Editing a nanobody against a cyanobacterial DUF2007 protein

The target is a DUF2007 domain-containing protein from Cyanobacteriota, or possibly one domain of it: MEQTHKIIEFPNLPLAVYREIAAHLRQLEGVSVDLIPQTSSEFDYYQSQIAGLSVSWTSDAETRVKQILDYYKNRY

The starting binder is a nanobody, numbered sequentially along its chain: QVQLVETGGGLVQAGGSLRLSCATSGFTVSDYPMGWYRQAPGKERELVASILRSGVTVYADSVKGRFTISRDNAKNTISLEMNSLKPDDTAVYYCNININVSSLNDNWGQGTQVTVSS

Co-folded model of the target and the binder:
């Protein structure tokens, strides 16, 4: 299956918003989303922090993926 | 002007090593997620490795344990250290800013050819 794969990071975006974005994207057919955890030996961050999103989508979903990402870009 | 120039490609035997470098200008490499991509003949361009602003790294499954992405803020460069190279790693390698789908530089440079002979 032909797919586009991007790593998405919004500056200064809260974890809750990253989770919200992932939930919206996962509703789309042909879209896979993984949360990239913030790695740190200093913290027990399993509960709270995401470094970014790993998003893959098929060409059929690209317009909807961009619409969702643009919505969040314009809010934050 | 944002500019990205890839170097370090070449011909190497399977099992060998190469180190790619990406010289950048017009922005600070630590301010953006950066990535290495590759495109083999007849295949789609694929993400190989990325380094996020925080320093978190992400790798394609096919290169985990063999490739290492790094960032040198003093030189404003990113690098890809490639070990245990396989013929399937043969491709043109590109660096690019790996950010939101809609807002930054989509221009791809010439890339650097990596050829791994069996």
């Amino acid at each position: 299956m032909e797919q586009t794969h991007k790593i998405i990071e919004f500056p200064n975006l809260p974890l809750a918003v990253y989770r919200e974005i992932a939930a919206h994207l996962r509703q789309l057919e042909g879209v896979s989303v993984d949360l990239i955890p913030q790695t740190s030996s200093e913290f027990d961050y399993y509960q709270s922090q995401i470094a970014g999103l790993s998003v893959s989508w098929t060409s059929d979903a690209e317009t909807r993926v961009k619409q969702i990402l643009d919505y969040y870009k314009n809010r934050y | 002007q944002v500019q990205l120039v890839e170097t370090g490609g070449g011909l190497v035997q399977a099992g060998g090593s190469l180190r790619l470098s990406c010289a950048t200008s017009g922005f600070t490499v630590s301010d953006y997620p950066m990535g290495w991509y590759r495109q083999a003949p007849g295949k789609e361009r694929e993400l190989v490795a990325s380094i996020l602003r925080s320093g978190v790294t992400v790798y394609a499954d096919s290169v985990k344990g063999r490739f290492t992405i790094s960032r040198d803020n003093a030189k404003n460069t990113i690098s890809l250290e490639m070990n245990s190279l396989k013929p399937d790693d043969t491709a043109v390698y590109y660096c690019n800013i790996n950010i939101n789908v809609s807002s930054l530089n989509d221009n791809w440079g010439q890339g650097t050819q990596v050829t791994v002979s069996s």

All structures and binding outcomes here are computed predictions, with no experimental measurement behind them.

Is a binder with Leu52 to Glu and Arg53 to Glu expected to keep, gain or lose binding? In CDR2, Leu52 rests against the target's Ile7, Glu9 and Ala51, while Arg53 holds Glu9 through a salt bridge and a backbone hydrogen bond. It is expected to lose binding. No reliable binding position emerges, probably because the new negative charges repel Glu9.

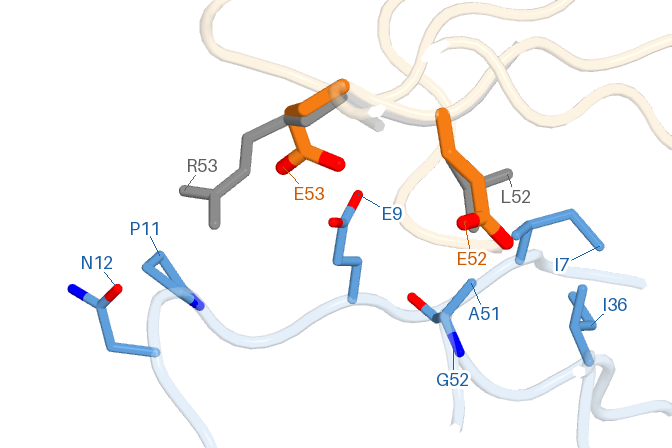
Leu52 to Glu and Arg53 to Glu are laid onto the earlier pose near Ile7, Glu9 and Ala51, with old side chains gray, new ones orange and target residues blue. Throughout, dashed lines are the polar contacts of just the one model drawn; a bond that most other predictions lack is treated as absent in the text.

Are Pro33 to Leu and Ser102 to Gly predicted to make the nanobody bind better? Pro33 in CDR1 only grazes the target's Glu9, and Ser102 in CDR3 hydrogen-bonds to its Asp70. Yes, predicted binding goes up, and this becomes the parent sequence. Leu33 reaches Ile7, and Gly102 pairs backbone to backbone with Glu9. The binder's Val101 now meets Pro11 and its Leu104 meets Leu69. Glycine's flexibility may let the loop resettle, though either edit could be responsible.

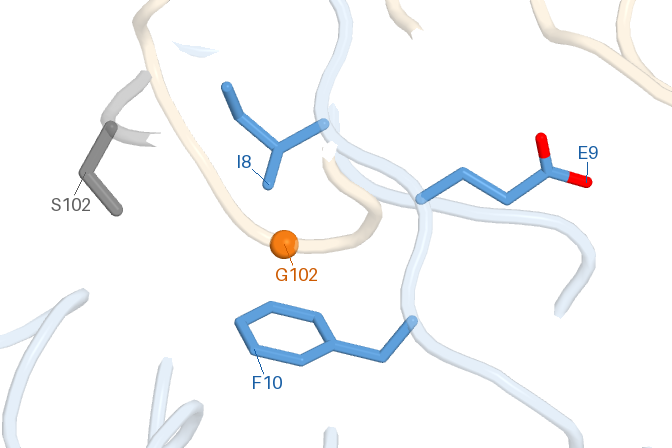
Ser102 to Gly is shown near target Ile8, Glu9 and Phe10, with the old binder laid onto the new pose.

Are Leu52 to Pro and Leu104 to Pro predicted to raise or lower affinity? Leu52 covers the target's Ile7, Glu9 and Ala51, and Leu104 in CDR3 lies against Trp57, Lys66 and Leu69. They are predicted to lower it sharply. The complex cannot be modelled with confidence. Proline shortens both hydrophobic side chains and constrains the backbone, which could disrupt either site.

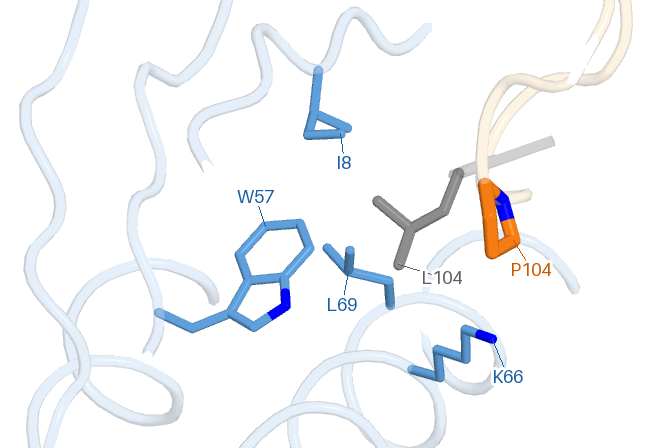
Leu104 to Pro is laid onto the earlier pose beside target Ile8, Trp57, Lys66 and Leu69.

If we change Val101 to Pro, do we lose predicted affinity? This CDR3 valine touches the target's Phe10 and Pro11. No, we are predicted to gain it, and the edit joins the parent sequence. Pro101 keeps only the Pro11 contact, so added contact does not explain the gain. Its ring may steady the loop next to Gly102.

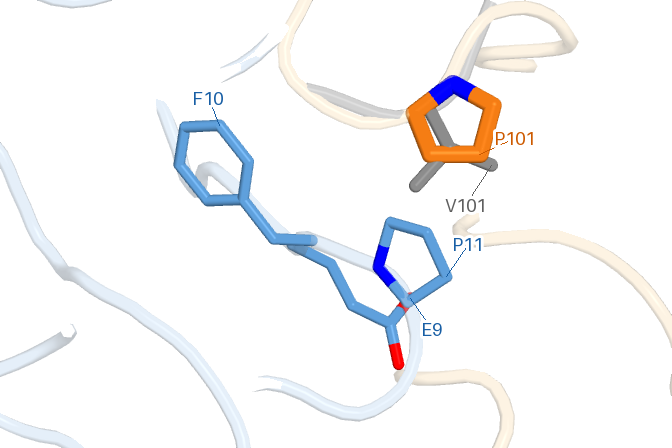
Val101 to Pro appears beside target Glu9, Phe10 and Pro11.

What should we expect from Ser103 to Gln together with Leu104 to Gln? Ser103 brushes the target's Lys73, while Leu104 nestles among Ile8, Trp57, Lys66 and Leu69. A large loss of binding is expected. Gln103 leans on Lys73 and Gln104 makes a backbone hydrogen bond to Lys6, but of leucine's partners only Leu69 remains. In CDR2, Arg53 loses its backbone bond to Glu9 and Val56 leaves Ala51. A polar amide probably suits the greasy patch around 104 poorly, although Gln103 may share the blame.

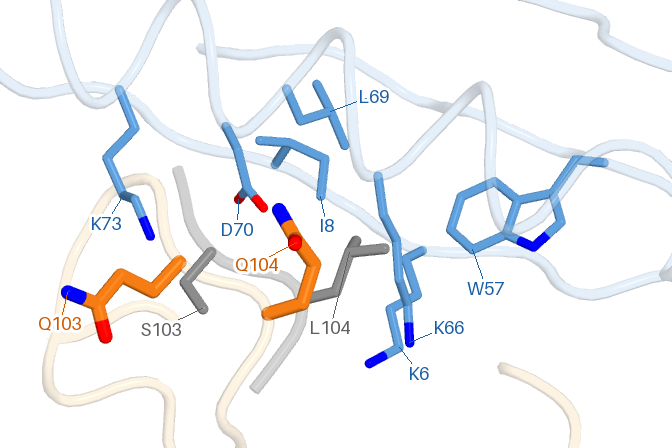
Ser103 to Gln and Leu104 to Gln are shown with target Lys6, Ile8, Trp57, Lys66, Leu69 and Lys73.

Does Arg53 to Tyr improve modelled binding? The arginine lies along the target's Glu9, with a salt bridge and a backbone hydrogen bond. No, the variant is predicted to bind worse. Tyr53 keeps the backbone bond and still touches Glu9, so the missing charge pair is the likely cost.

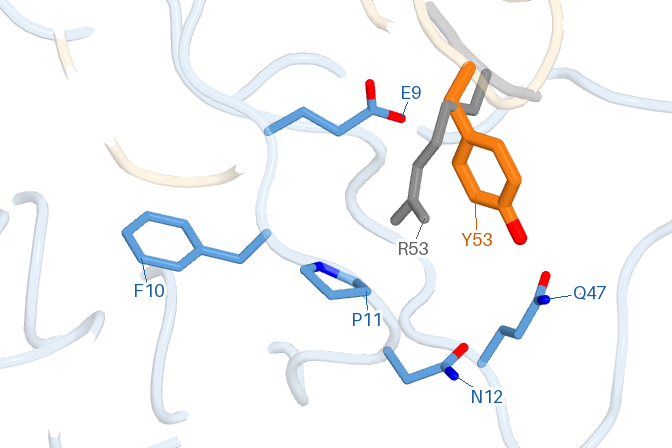
Arg53 to Tyr is shown near target Glu9, Pro11 and Asn12.

Is affinity expected to rise or fall with Ser50 to Asp, Arg53 to Lys and Val58 to Leu? In CDR2, Ser50 touches the target's Ile7, Arg53 pairs with Glu9, and Val58 contacts Ile7 and Ile36. It is expected to fall steeply. The variant finds no dependable placement. Lysine preserves the positive charge, so a buried aspartate beside Ile7 is a natural suspect, but the edits cannot be separated.

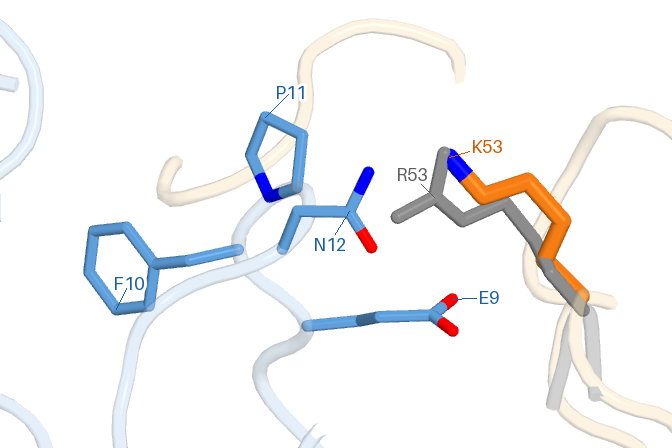
Arg53 to Lys is shown with target Glu9, Phe10, Pro11 and Asn12.

If we change Leu52 to Tyr, does computed affinity suffer? The leucine sits between the target's Ile7, Glu9 and Ala51. Yes, predicted affinity drops heavily. This edit alone leaves the binding position uncertain, suggesting a space that fits leucine but not a large, rigid ring.

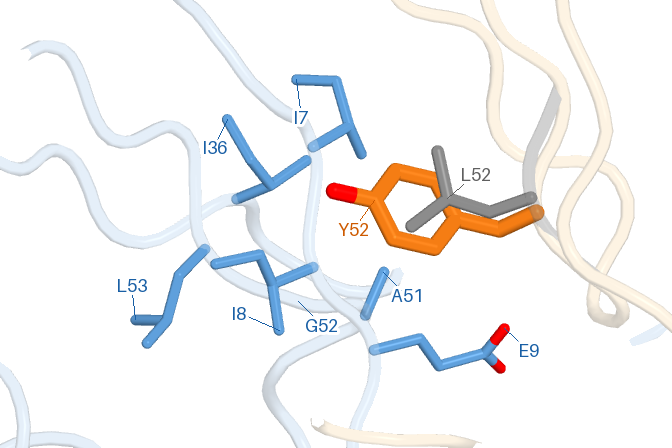
Leu52 to Tyr is shown among target Ile7, Glu9, Ile36 and Ala51.

Is the Ser54 to Thr variant expected to keep, gain or lose binding? This CDR2 serine hydrogen-bonds to the target's Gln38. Binding is predicted to remain about level, so the parent sequence stays unchanged. Thr54 retains the bond, presses against Gln38 and adds a backbone hydrogen bond to Ser40, while the binder's Val56 also reaches Gln38. These extra contacts bring no clear benefit.

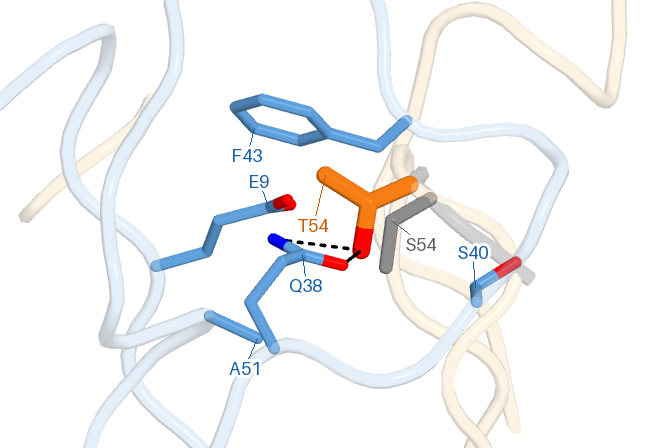
Ser54 to Thr appears near target Gln38 and Ser40.

Does the binder do better with Leu33 to Ile, Pro101 to Val and Gly102 to Ser? These residues currently meet the target's Ile7, Pro11 and Glu9 backbone, respectively. No, modelled binding is weaker. Ile33 touches Ile7, Ile8 and Glu9, Val101 moves to Ile8 and Lys73, and Ser102 only skims the target's helix. The binder's Tyr37, Glu44 and Asn100 gain hydrogen bonds, but Ser54 loses its bond to Gln38 and the Glu9 backbone pairing disappears. Restoring the original residues at 101 and 102 probably undoes a favorable loop shape.

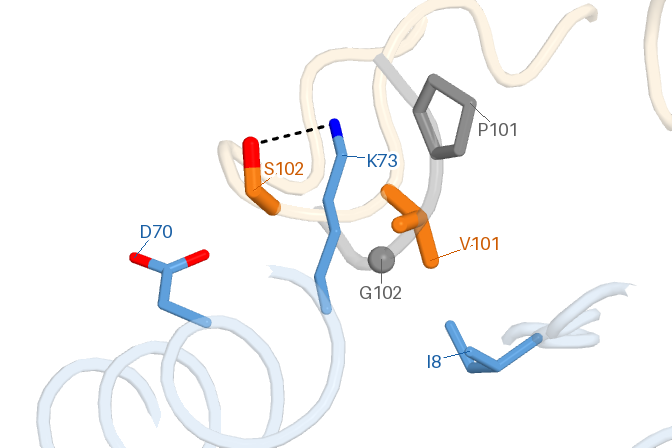
Pro101 to Val and Gly102 to Ser are shown near target Ile8, Asp70 and Lys73, with the old binder laid onto the new pose.

Is the Asp106 to Tyr variant predicted to gain or lose affinity? This CDR3 aspartate forms a salt bridge with the target's Lys6. The variant is predicted to gain affinity, and the edit enters the parent sequence. Tyr106 lies against Lys6 and hydrogen-bonds to the Ile7 backbone. The binder's Tyr37 now bonds to the His5 backbone and Leu104's backbone bonds to Lys6, though Ser50 leaves Ile7. A close fit along this target strand seems worth more than the charge pair.

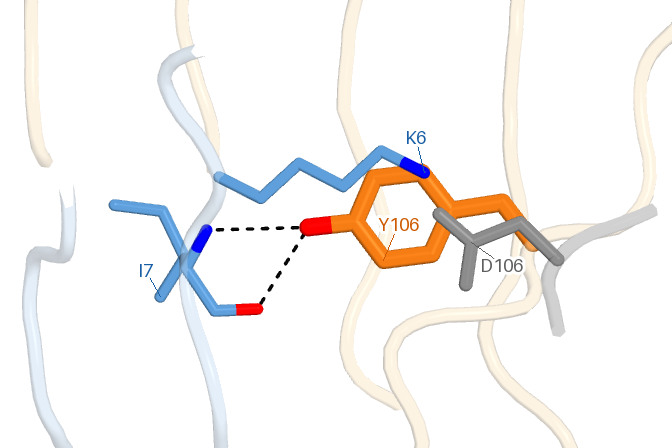
Asp106 to Tyr is shown beside target Lys6 and Ile7.

Do we lose modelled affinity with Leu52 to Phe, Gly102 to Phe and Tyr106 to Leu? Leu52 contacts the target's Ile7, Glu9 and Ala51, Gly102 pairs with Glu9, and Tyr106 engages Lys6 and Ile7. Yes, the predicted loss is large. No trustworthy complex forms in the model. Phe52 recalls the earlier tyrosine there, but crowding at 102 or the missing hydroxyl at 106 could also contribute.

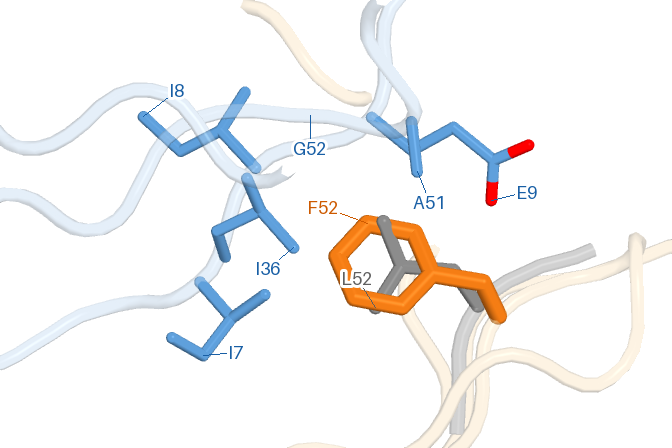
Leu52 to Phe is shown among target Ile7, Glu9, Ile36 and Ala51.

How is binding expected to respond to Leu33 to Phe? The CDR1 leucine rests on the target's Ile7. Binding is expected to weaken greatly. The nanobody's placement becomes unreliable, probably because the ring is too bulky for the space beside Ile7.

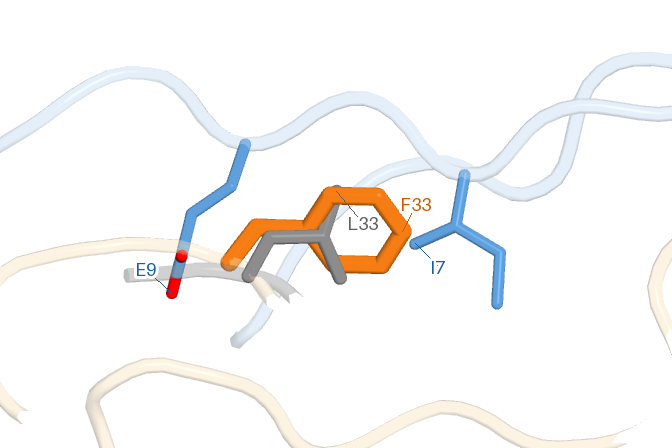
Leu33 to Phe appears near target Ile7 and Glu9.

Do Leu104 to Tyr and Asn105 to Asp strengthen computed binding? Leu104 makes a backbone bond to the target's Lys6 and touches Lys6, Ile8, Trp57, Lys66 and Leu69, while Asn105 has no lasting contact. Yes, predicted binding improves, and both edits pass into the parent sequence. Tyr104 keeps the backbone bond, trades some contacts to lie against Lys66, Leu69 and Asp70, and hydrogen-bonds to Asp70. A hydrophobic ring with a polar tip plausibly suits this helix. Asp105 stays clear of the target, though an indirect effect is possible.

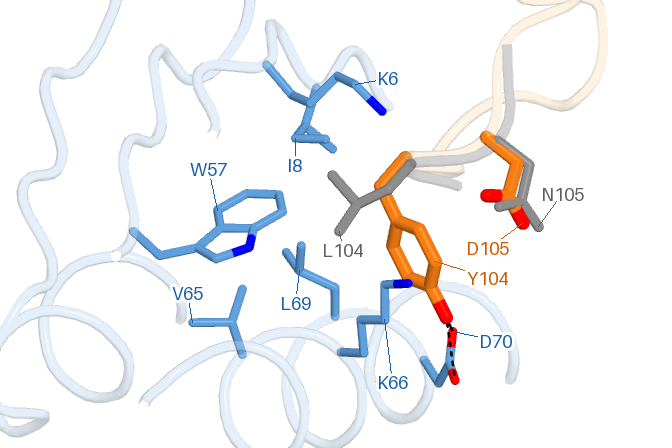
Leu104 to Tyr and Asn105 to Asp are shown with target Lys6, Lys66, Leu69 and Asp70.

Is affinity expected to rise or fall with Thr28 to Leu and Asp31 to Asn? Neither CDR1 residue touches the target consistently. Likely neither; predicted affinity holds about steady, and the parent sequence is retained. The replacements also stay off the target, which would explain the lack of change.

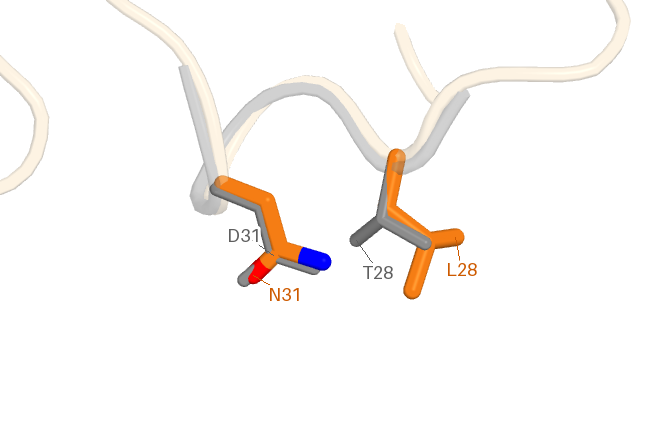
Thr28 to Leu and Asp31 to Asn are shown with no target residue close enough to draw.

If we combine Asp31 to Asn, Ser54 to Leu and Val56 to Ser, do we lose predicted affinity? Asp31 is off the interface, Ser54 hydrogen-bonds to the target's Gln38, and Val56 touches Ala51. No, we are predicted to gain it, and all three edits are kept. Leu54 rests against Gln38, and Ser56 hydrogen-bonds to the backbone of Pro37 and Thr39. The binder's Leu52 reaches Ile36, while Arg53 loses its packing against Glu9. Asn31 still makes no steady contact and changed little in the previous round, so the CDR2 pair is the likelier source.

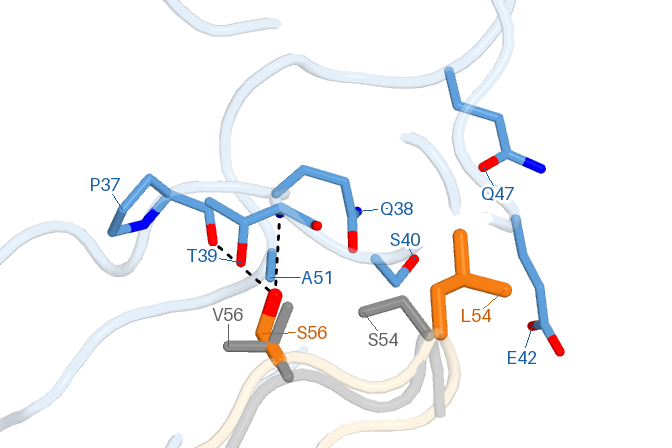
Ser54 to Leu and Val56 to Ser are shown near target Pro37, Gln38, Thr39 and Ala51.

That variant is the best overall, with a confidently modelled interface and far better predicted binding than the start: QVQLVETGGGLVQAGGSLRLSCATSGFTVSNYLMGWYRQAPGKERELVASILRLGSTVYADSVKGRFTISRDNAKNTISLEMNSLKPDDTAVYYCNININPGSYDYNWGQGTQVTVSS

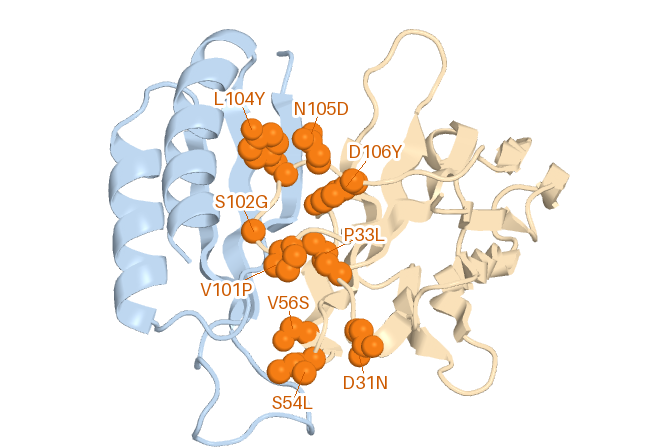
The whole final complex shows the target in pale blue, the binder in pale orange and side chains changed from the start as orange spheres.

The predictions favor a binder that follows the target's strand from His5 to Glu9. Around the target's Ile7, they favor medium-sized hydrophobic side chains: Leu33, Leu47, Leu52 and Val58. The strand's backbone takes hydrogen bonds from the binder's Tyr37, Tyr106 and Gly102, with Pro101 alongside against target Pro11. Arginine is preferred at 53 near Glu9, although only its backbone bond remains in the final model.

On either side, the predictions favor Tyr104 against the target's Leu69 and Asp70, and Leu54 with a small polar Ser56 at the Pro37 to Thr39 stretch, each tested only alongside other edits. They argue most clearly against aromatic rings at 33 and 52. From combined edits, they also caution against negative charges facing Glu9 or Ile7, proline at 52, and proline or glutamine at 104.